An arginine on a strand of trafficking protein particle complex subunit 3 stands out in this binding site, because both chains of the starting antibody Fv meet it: the heavy chain with aromatic rings, the light chain with charged side chains.

The target sequence is: MSRQANRGTESKKMSSELFTLTYGALVTQLCKDYENDEDVNKQLDKMGFNIGVRLIEDFLARSNVGRCHDFRETADVIAKVAFKMYLGITPSITNWSPAGDEFSLILENNPLVDFVELPDNHSSLIYSNLLCGVLRGALEMVQMAVEAKFVQDTLKGDGVTEIRMRFIRRIEDNLPAGEE

The starting Fv is: VH: EVQLVESGGGLVQPGGSLRLSCAASGFTFSKSEMNWVRQAPGKGLEWVGEISSKLLGSTTHYAESVKGRFTISRDDSKNSLYLQMNSLKTEDTAVYYCARGLVFRKIEGKWQAVESPWGQGTTVTVSS VL: DIVMTQTPLSLSVTPGQPASISCKSSQSLQLSKGRSYLNWVLQKPGQSPQRLIYEGSNRYSGVPDRFSGSGSGTDFTLKISRVEAEDVGVYYCMQERSPWTFGQGTKLEIK

Predicted starting complex, target first:
Amino acid sequence: MSRQANRGTESKKMSSELFTLTYGALVTQLCKDYENDEDVNKQLDKMGFNIGVRLIEDFLARSNVGRCHDFRETADVIAKVAFKMYLGITPSITNWSPAGDEFSLILENNPLVDFVELPDNHSSLIYSNLLCGVLRGALEMVQMAVEAKFVQDTLKGDGVTEIRMRFIRRIEDNLPAGEE
Amino acid sequence: EVQLVESGGGLVQPGGSLRLSCAASGFTFSKSEMNWVRQAPGKGLEWVGEISSKLLGSTTHYAESVKGRFTISRDDSKNSLYLQMNSLKTEDTAVYYCARGLVFRKIEGKWQAVESPWGQGTTVTVSS
Amino acid sequence: DIVMTQTPLSLSVTPGQPASISCKSSQSLQLSKGRSYLNWVLQKPGQSPQRLIYEGSNRYSGVPDRFSGSGSGTDFTLKISRVEAEDVGVYYCMQERSPWTFGQGTKLEIK
């Protein structure tokens, strides 16, 4: 048990660091391939969406999480289970809107940016924008249309990294083929 | 077009059992949350229970008036929703409807409500 | 559970005249600015309920524009600008936060 736990921990750490470095290479390549940061941000969001659509089945199988009855329960699952499982962090949930349809995820550390400083000429780049795509894609598979966006980013000099989540609609899963 | 068709109603004595079915078409049933609603004669509408989508584990919740006596299930291969009613009481006499909740589709950049009609209902009568 | 209270419970209207139905909820149904969890359905005689209004004020496809919904928070109204014979039936407000709950219904009749 102890040996398997140690091996599992070392394997997860190596995989996390490899992913972080691979992600950095991806962002770098996108910056070379696209003329402006806004297009890079869109590609990261789109790639994230496609990942999220496929990731949700793995998440539900591994977490044994049941049906969420409202957006508050969904927020808890995202922050306490999903982020912990895939990124090893537990963001804080704060700034609930009065209707309970918006909240913020506060990331005190973001492992994707451990090895990163943004050059001055990328002031509009949302380096971790893949995460917003993943959230949107995963939640759409369970019939929740959401908006997710960075509203603060320590890479840009802000005091925290903050993702704002907004519930839009419960959807029929009927997206046209080829638009994903 | 979305259609929901209930069946299986009838006359049954108190303490008896009955199984209702709801046949669904025109939407992806396995990805939809489904509800049962009933209406006693001359009365208003009362929610009976719900079952979540297959991906979310087909988990169920019930009104207190039926909890422990009614069981909701689904067969996604047959696009069918079921209500197993046991230990029936005279107050369970009603027309039973299946229904899908409000859902939206994005069309030309705008969210539009999807047509989600109620079924025609099936009548359950519990009497001596 | 969220209690839904309708007034009046019965309404008799001359064809071509307006009608108004009030619905109050025991808790806020606010979803977001301008959007609520509140729906309106109509049950015509001998028929199952049919959906009229979603999110407080939006008509479903095929619902005539003489039907309008308004209100926010806990207070909601359904108005029919000119009642027609085909509008007879029982109108229910309902909310779809779990569990679903319904108003008592308002029976609309033609004089």
């Amino acid at each position: 048990m102890s040996r398997q736990a140690n091996r599992g921990t070392e394997s997860k750490k190596m995989s996390s660091e490899l992913f972080t470095l691979t992600y950095g290479a991806l962002v770098t390549q996108l910056c070379k391939d696209y003329e402006n940061d806004e297009d890079v941000n869109k590609q990261l969001d789109k790639m994230g969406f496609n990942i999220g659509v496929r990731l949700i089945e793995d998440f539900l199988a591994r977490s044994n999480v049941g049906r969420c009855h409202d957006f508050r329960e969904t927020a808890d699952v995202i922050a306490k289970v999903a982020f912990k499982m895939y990124l090893g962090i537990t963001p804080s949930i704060t700034n609930w809107s009065p209707a309970g349809d918006e909240f913020s995820l506060i990331l005190e550390n973001n492992p994707l940016v451990d090895f990163v400083e943004l050059p001055d000429n990328h002031s509009s780049l949302i380096y971790s924008n893949l995460l917003c795509g993943v959230l949107r894609g995963a939640l759409e598979m369970v019939q929740m249309a959401v908006e997710a966006k960075f509203v603060q980013d320590t890479l840009k000099g802000d005091g925290v990294t903050e993702i704002r989540m907004r519930f839009i609609r419960r959807i029929e899963d009927n997206l046209p083929a080829g638009e994903e | 077009e979305v259609q929901l068709v209930e069946s299986g109603g009838g006359l049954v004595q108190p303490g008896g059992s009955l199984r209702l079915s709801c046949a669904a078409s025109g939407f992806t049933f396995s990805k939809s949350e489904m509800n049962w609603v009933r209406q006693a004669p001359g009365k208003g509408l009362e929610w009976v229970g719900e079952i979540s989508s297959k991906l979310l584990g087909s988990t169920t919740h019930y009104a207190e008036s039926v909890k422990g006596r009614f069981t909701i299930s689904r067969d996604d291969s047959k696009n069918s929703l079921y209500l197993q009613m046991n230990s029936l009481k005279t107050e369970d006499t009603a027309v039973y409807y299946c229904a899908r909740g409000l859902v939206f589709r994005k069309i030309e950049g705008k969210w539009q409500a999807v047509e989600s009609p109620w079924g025609q209902g099936t009548t359950v009568t519990v009497s001596s | 559970d969220i209690v839904m209270t309708q007034t009046p419970l019965s309404l008799s209207v001359t064809p071509g005249q307006p009608a108004s139905i009030s619905c109050k909820s025991s808790q806020s149904l606010q979803l977001s600015k301008g959007r609520s969890y509140l729906n309106w359905v109509l049950q015509k005689p001998g028929q199952s309920p049919q959906r009229l209004i979603y999110e407080g004020s939006n008509r479903y496809s095929g619902v005539p524009d003489r039907f309008s919904g308004s209100g926010s928070g806990t207070d909601f109204t359904l108005k029919i600008s000119r009642v027609e014979a085909e509008d007879v039936g029982v109108y229910y407000c309902m909310q779809e936060r779990s569990p679903w709950t319904f108003g008592q219904g308002t029976k609309l009749e033609i004089k």

Numbering runs sequentially along each chain, following no antibody scheme, and that arginine is target Arg169. Each round makes one replacement in the template, the best design so far. All structures and effects on binding are computational predictions, not measurements.

Is the variant with heavy-chain Val103 to Thr predicted to gain or lose affinity relative to the template? It loses affinity. Val103, in CDR-H3, rests against target Ile171 and Glu172, whereas the threonine variant has no reliably modelled pose. Threonine has nearly the same shape but trades a methyl for a hydroxyl, so the position probably prefers a nonpolar surface.

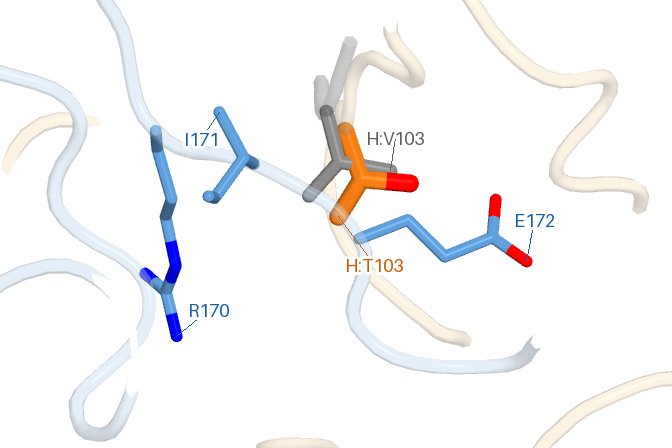
Heavy-chain Val103 to Thr, with the old side chain in gray, the new one in orange, and target Arg170, Ile171 and Glu172 in blue. Dashes in these pictures mark polar contacts in a single prediction; the description keeps to bonds found in a majority of the models.

Would heavy-chain Arg105 to Asn be expected to raise or lower binding? Lower it, most likely, and by a lot. This CDR-H3 arginine forms a salt bridge with target Glu172. After the replacement the binder cannot be placed with confidence, plausibly because short, neutral asparagine offers neither the reach nor the charge for that pairing.

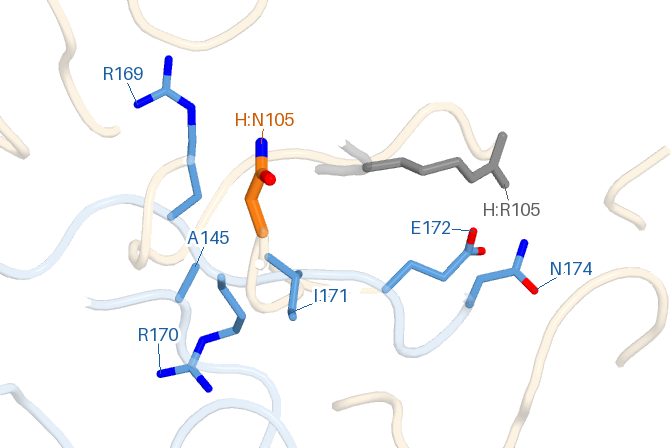
Heavy-chain Arg105 to Asn, laid onto the earlier pose, near target Arg169, Ile171, Glu172 and Asn174.

How does heavy-chain Trp111 to Tyr compare with the template in predicted affinity? It outperforms the template and is carried forward. Both rings, set in CDR-H3, lie against target Ala145, Ile168, Arg169 and Ile171, a largely hydrophobic patch. The smaller ring may fit more comfortably, but the unchanged partners do not explain the gain.

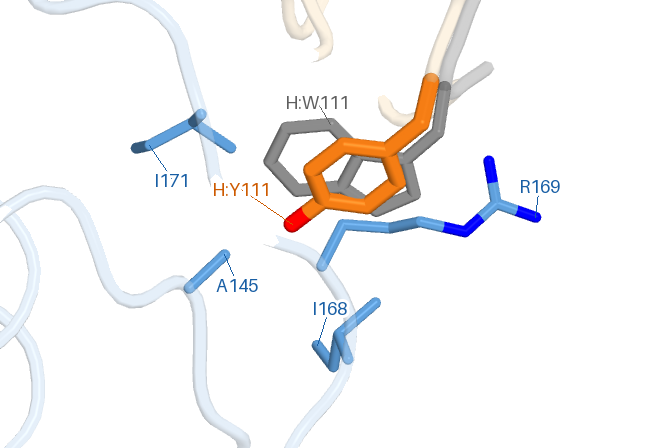
Heavy-chain Trp111 to Tyr beside target Ala145, Ile168, Arg169 and Ile171.

Would the Fv bind better or worse after heavy-chain Tyr111 to Val? Far worse, by the prediction. Tyrosine covers the patch around target Ile168 and Ile171, and with valine no dependable pose emerges. Hydrophobicity alone seems insufficient: a short, branched side chain probably cannot span the surface that a ring does.

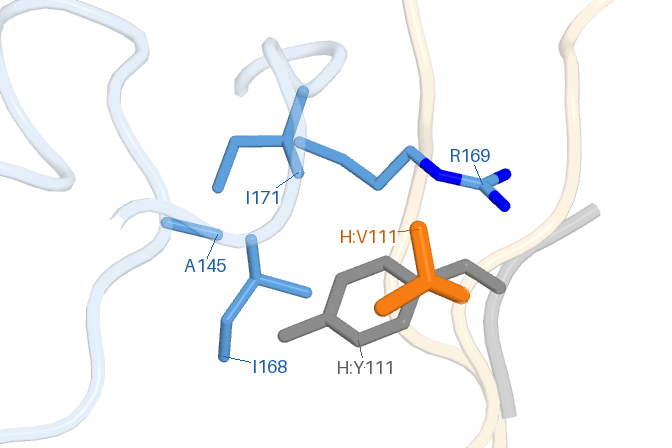
Heavy-chain Tyr111 to Val, laid onto the earlier pose, with target Ala145, Ile168, Arg169 and Ile171.

Does heavy-chain Phe104 to Trp gain or lose computed affinity? It loses a great deal. Phe104 in CDR-H3 leans on target Arg169 while its backbone hydrogen-bonds to the backbone of target Arg170 and Glu172, much as neighbouring strands pair. The tryptophan variant's placement is uncertain. Its larger ring may not fit while the backbones remain that close.

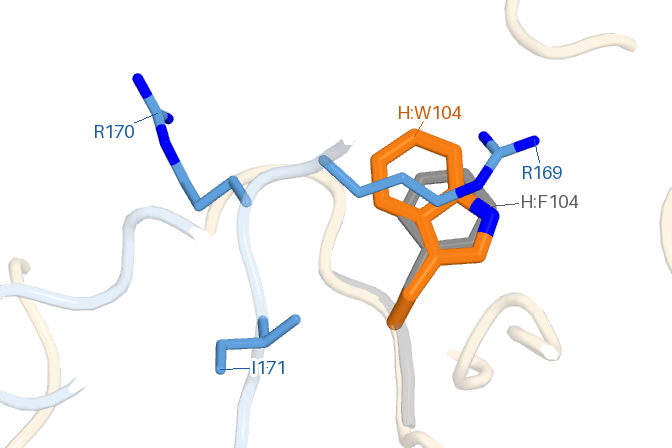
Heavy-chain Phe104 to Trp next to target Arg169, Arg170 and Ile171.

Should heavy-chain Glu50 to Ala be expected to raise or lower binding? Most likely it lowers it sharply. Glu50 in CDR-H2 makes a salt bridge to target Arg67, as does heavy-chain Glu33. Alanine removes the carboxylate, and the complex is no longer modelled convincingly, which suggests that this template relies on the acid to hold the target's loop.

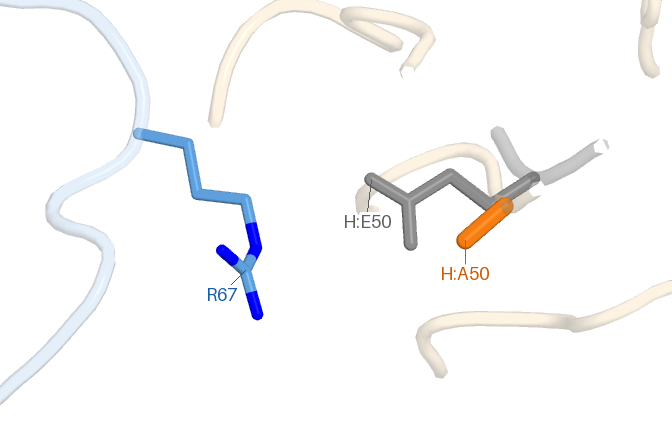
Heavy-chain Glu50 to Ala with target Arg67.

Where does light-chain Tyr37 to Leu stand against the template in predicted affinity? It comes out ahead, and joins heavy-chain Tyr111 in the template. Neither residue at this CDR-L1 position touches the target steadily, but the pose shifts. Heavy-chain Leu55 leaves target Glu57 and Met141 for Val142, heavy-chain Thr59 meets target Arg67, and heavy-chain Glu33 loses its salt bridge to that arginine. The benefit is presumably indirect, and these exchanges do not clearly account for it.

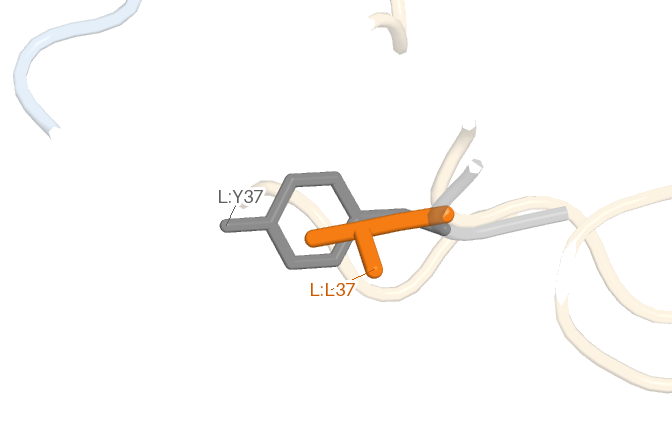
Light-chain Tyr37 to Leu, with the old binder laid onto the new pose and no target residue near enough to draw.

Is modelled binding better or worse after heavy-chain Tyr111 to His? Worse, apparently. Histidine stays against target Ile168 and Arg169 and adds a hydrogen bond to the arginine, but gives up tyrosine's contacts with target Ala145 and Ile171. The new bond probably does not repay the hydrophobic surface left uncovered by this smaller, more polar ring.

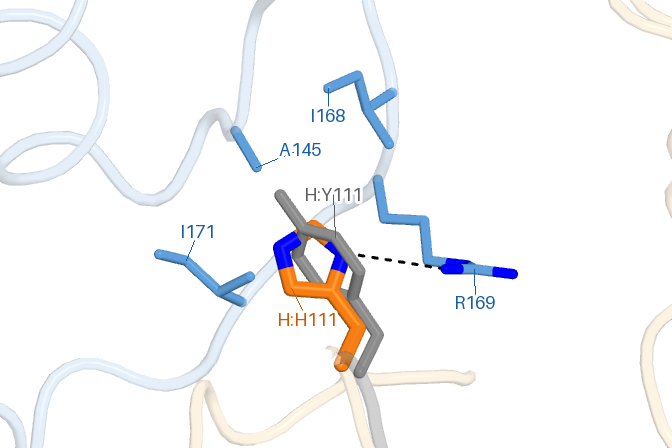
Heavy-chain Tyr111 to His with target Ala145, Ile168, Arg169 and Ile171.

Does the variant with light-chain Leu31 to Arg gain or lose predicted affinity? It loses heavily. In the template this CDR-L1 leucine touches target Asp101. Arginine lies against target Phe167 instead of pairing with the acid, and neighbouring light-chain Ser32 loses its hydrogen bond to target Ser97. Heavy-chain Glu33 and Glu50 regain salt bridges to target Arg67, while heavy-chain Lys106 loses its bridge to target Glu140. An added positive charge may unsettle an already basic loop.

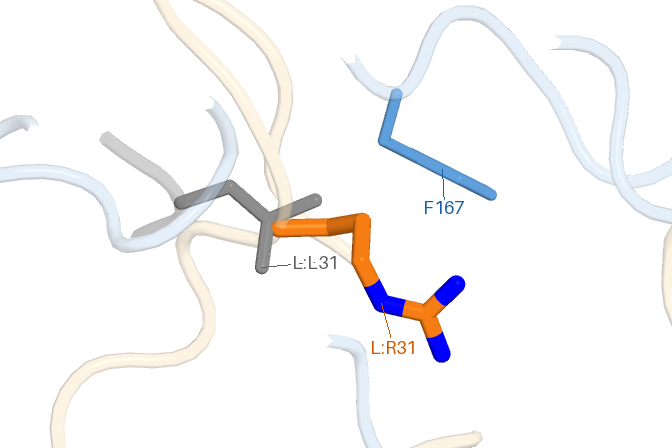
Light-chain Leu31 to Arg beside target Phe167, with the old binder laid onto the new pose.

Would heavy-chain Phe104 to Tyr be expected to raise or lower binding? Lower it, most likely. Tyrosine keeps the contact with target Arg169 and the backbone pairing, although the salt bridge between heavy-chain Lys106 and target Glu140 disappears. The extra hydroxyl may be awkward to accommodate, but the local contacts do not show why.

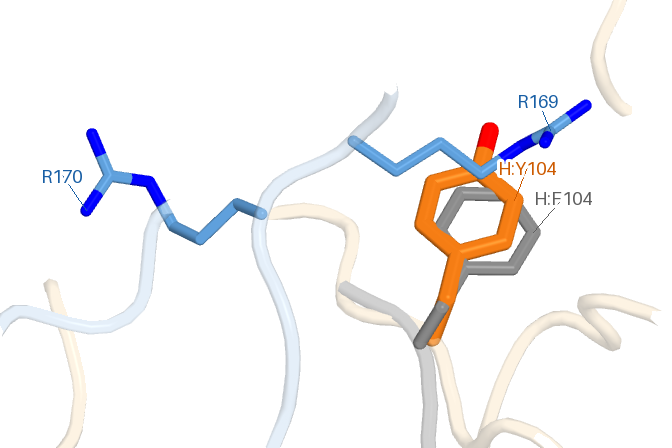
Heavy-chain Phe104 to Tyr beside target Arg169 and Arg170.

How does heavy-chain Leu56 to Asp compare with the template in computed affinity? It falls far short. This CDR-H2 leucine rests on target Val142, whereas aspartate lies against target Arg67 and forms a salt bridge with Arg170. Meanwhile heavy-chain Leu55 leaves target Leu60, and heavy-chain Tyr111 trades its contact with target Ile168 for a hydrogen bond to Glu140. The new polar interactions seem a poor exchange for the lost hydrophobic packing.

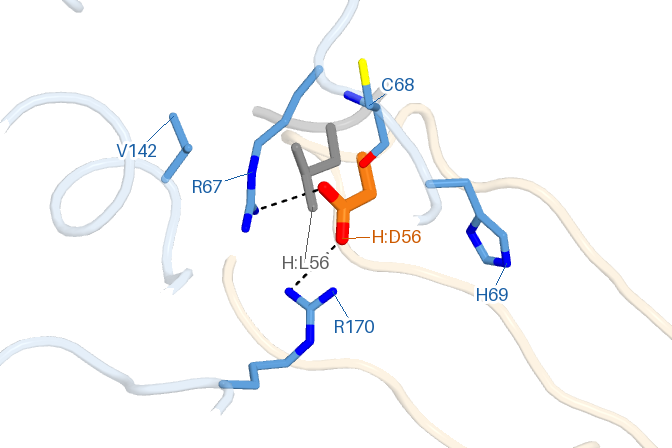
Heavy-chain Leu56 to Asp among target Arg67, His69, Val142 and Arg170.

Would the Fv bind better or worse after heavy-chain Arg105 to Lys? Neither; predicted binding is similar, and the template keeps arginine. Lysine preserves the salt bridge to target Glu172. Set beside the asparagine result, this suggests that a long, positive side chain matters more than arginine's particular shape.

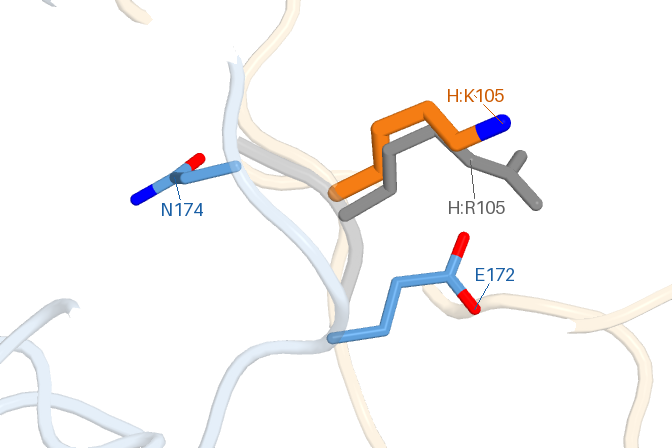
Heavy-chain Arg105 to Lys near target Glu172 and Asn174.

Does light-chain Arg35 to Lys gain or lose modelled affinity? It loses affinity. Both CDR-L1 side chains lie against target Arg169 despite sharing its charge, but only arginine hydrogen-bonds to the backbone of target Ile168. Lysine probably keeps the repulsion without the bond that offsets it.

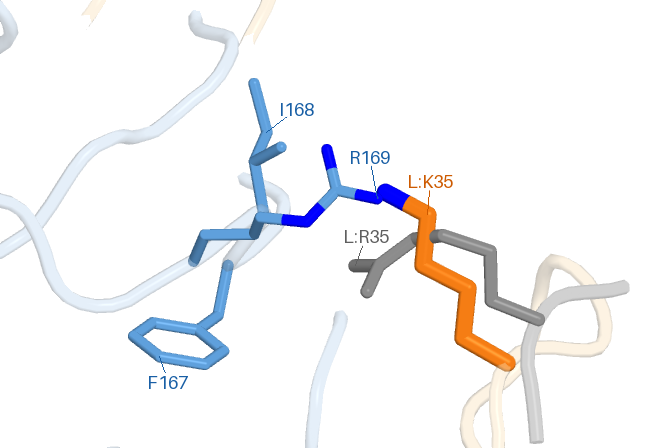
Light-chain Arg35 to Lys with target Phe167, Ile168 and Arg169.

Is heavy-chain Phe104 to Met expected to raise or lower binding? Lower it, most likely, and steeply. Methionine retains the contact with target Arg169 and the backbone pairing, so these alone do not explain the drop. Contacts shift elsewhere, and heavy-chain Lys106 again parts from target Glu140. A flexible chain may support the target's arginine less well than a flat ring of suitable size.

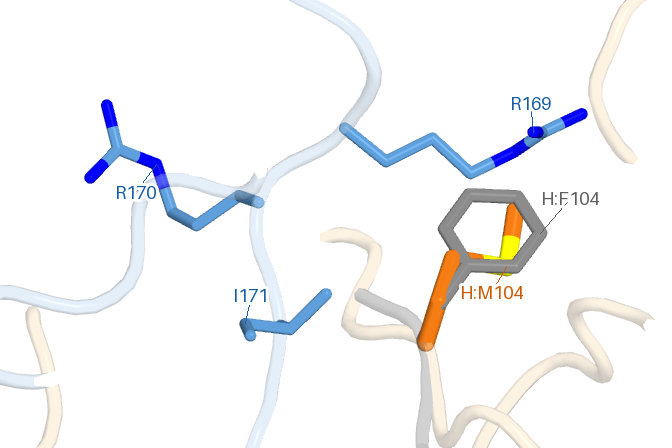
Heavy-chain Phe104 to Met next to target Arg169, Arg170 and Ile171.

How does heavy-chain Leu55 to Arg compare with the template in predicted affinity? It outperforms the template and is carried forward. Leucine, in CDR-H2, touches target Leu60 and Val142. Arginine lies along target Leu60 and Met141, hydrogen-bonds to the Met141 backbone, and forms salt bridges with target Glu57 and Asp173. Heavy-chain Glu33 and Glu50 also pair with target Arg67 again. Arginine seems to suit a hydrophobic spot bordered by acids, packing with its stem while its tip reaches the charges.

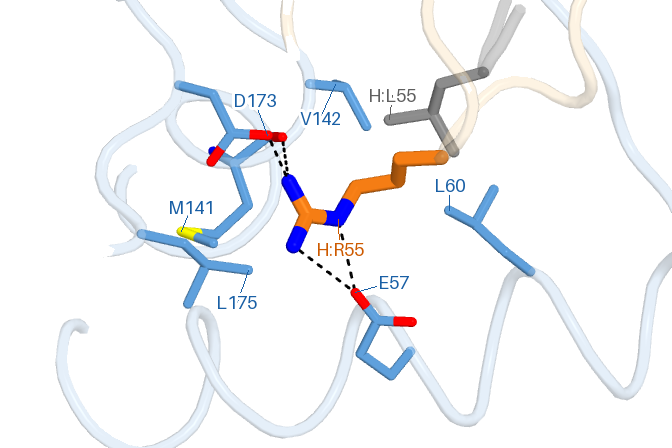
Heavy-chain Leu55 to Arg among target Glu57, Leu60, Met141, Val142 and Asp173.

Is computed binding better or worse after heavy-chain Arg100 to Tyr? Much worse. This CDR-H3 arginine only grazes target Glu172 in the template, and tyrosine finds no lasting partner. Heavy-chain Lys106 loses its salt bridge to target Glu140, and light-chain Ser32 its hydrogen bond to target Ser97. So slight a direct contact hardly explains the loss; the arginine may help shape its own loop.

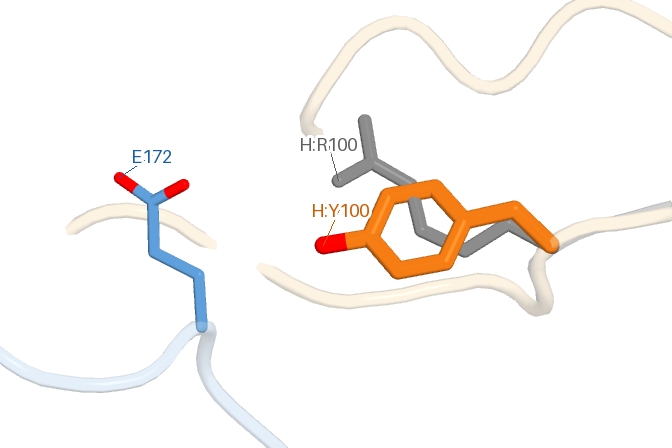
Heavy-chain Arg100 to Tyr near target Glu172.

Does light-chain Arg35 to Tyr gain or lose predicted affinity? It loses affinity. Tyrosine still hydrogen-bonds to the backbone of target Ile168 and rests on Arg169, and it removes a positive charge from beside target Arg166 and Arg169. These apparently favorable contacts leave the result unexplained, although heavy-chain Val103 does lose touch with target Arg170. The hydrogen bond seems to be only part of what arginine supplies.

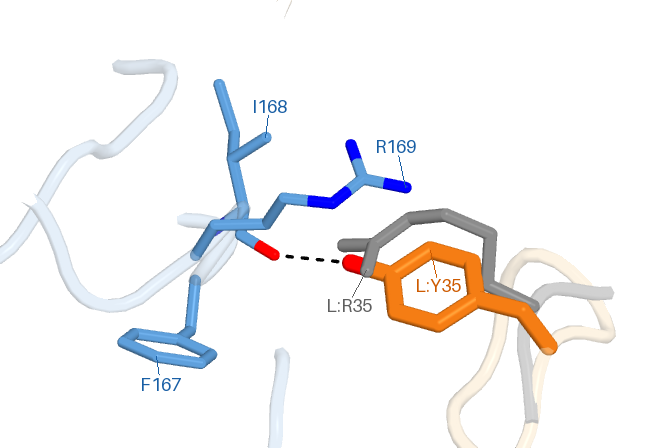
Light-chain Arg35 to Tyr with target Phe167, Ile168 and Arg169.

The best design overall combines heavy-chain Trp111 to Tyr, light-chain Tyr37 to Leu and heavy-chain Leu55 to Arg. It is predicted to bind far better than the starting Fv, with a confidently modelled interface.

Its sequence is: VH: EVQLVESGGGLVQPGGSLRLSCAASGFTFSKSEMNWVRQAPGKGLEWVGEISSKRLGSTTHYAESVKGRFTISRDDSKNSLYLQMNSLKTEDTAVYYCARGLVFRKIEGKYQAVESPWGQGTTVTVSS VL: DIVMTQTPLSLSVTPGQPASISCKSSQSLQLSKGRSLLNWVLQKPGQSPQRLIYEGSNRYSGVPDRFSGSGSGTDFTLKISRVEAEDVGVYYCMQERSPWTFGQGTKLEIK

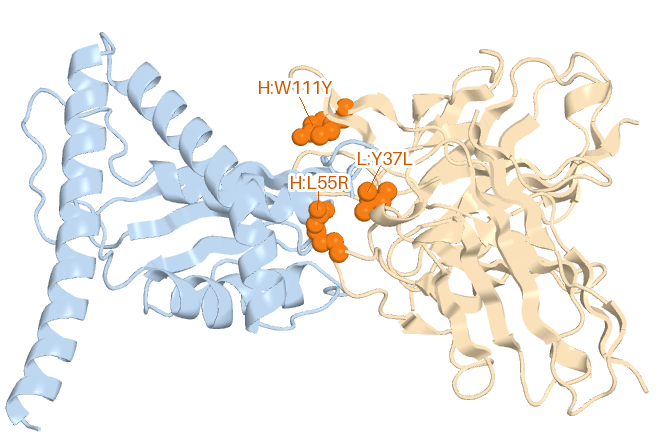
The whole final complex, with the target in pale blue, the binder in pale orange, and the side chains that differ from the start as orange spheres.

Against this target, the predictions favor a CDR-H3 that pairs its backbone with target Arg170 and Glu172. On the heavy chain they prefer nonpolar valine at 103, phenylalanine at 104 against target Arg169, arginine or lysine at 105 for target Glu172, and tyrosine at 111 across the hydrophobic patch, with Arg100 retained. In CDR-H2 they favor an acid at 50 for target Arg67, arginine at 55 for target Glu57 and Asp173, and hydrophobic leucine at 56 for target Val142. On the light chain they prefer leucine at 31 and 37 and arginine at 35. They disfavor altering the ring of heavy-chain Phe104, shrinking heavy-chain Tyr111, removing the charged partners of target Arg67 and Glu172, and adding a charge at the expense of existing packing.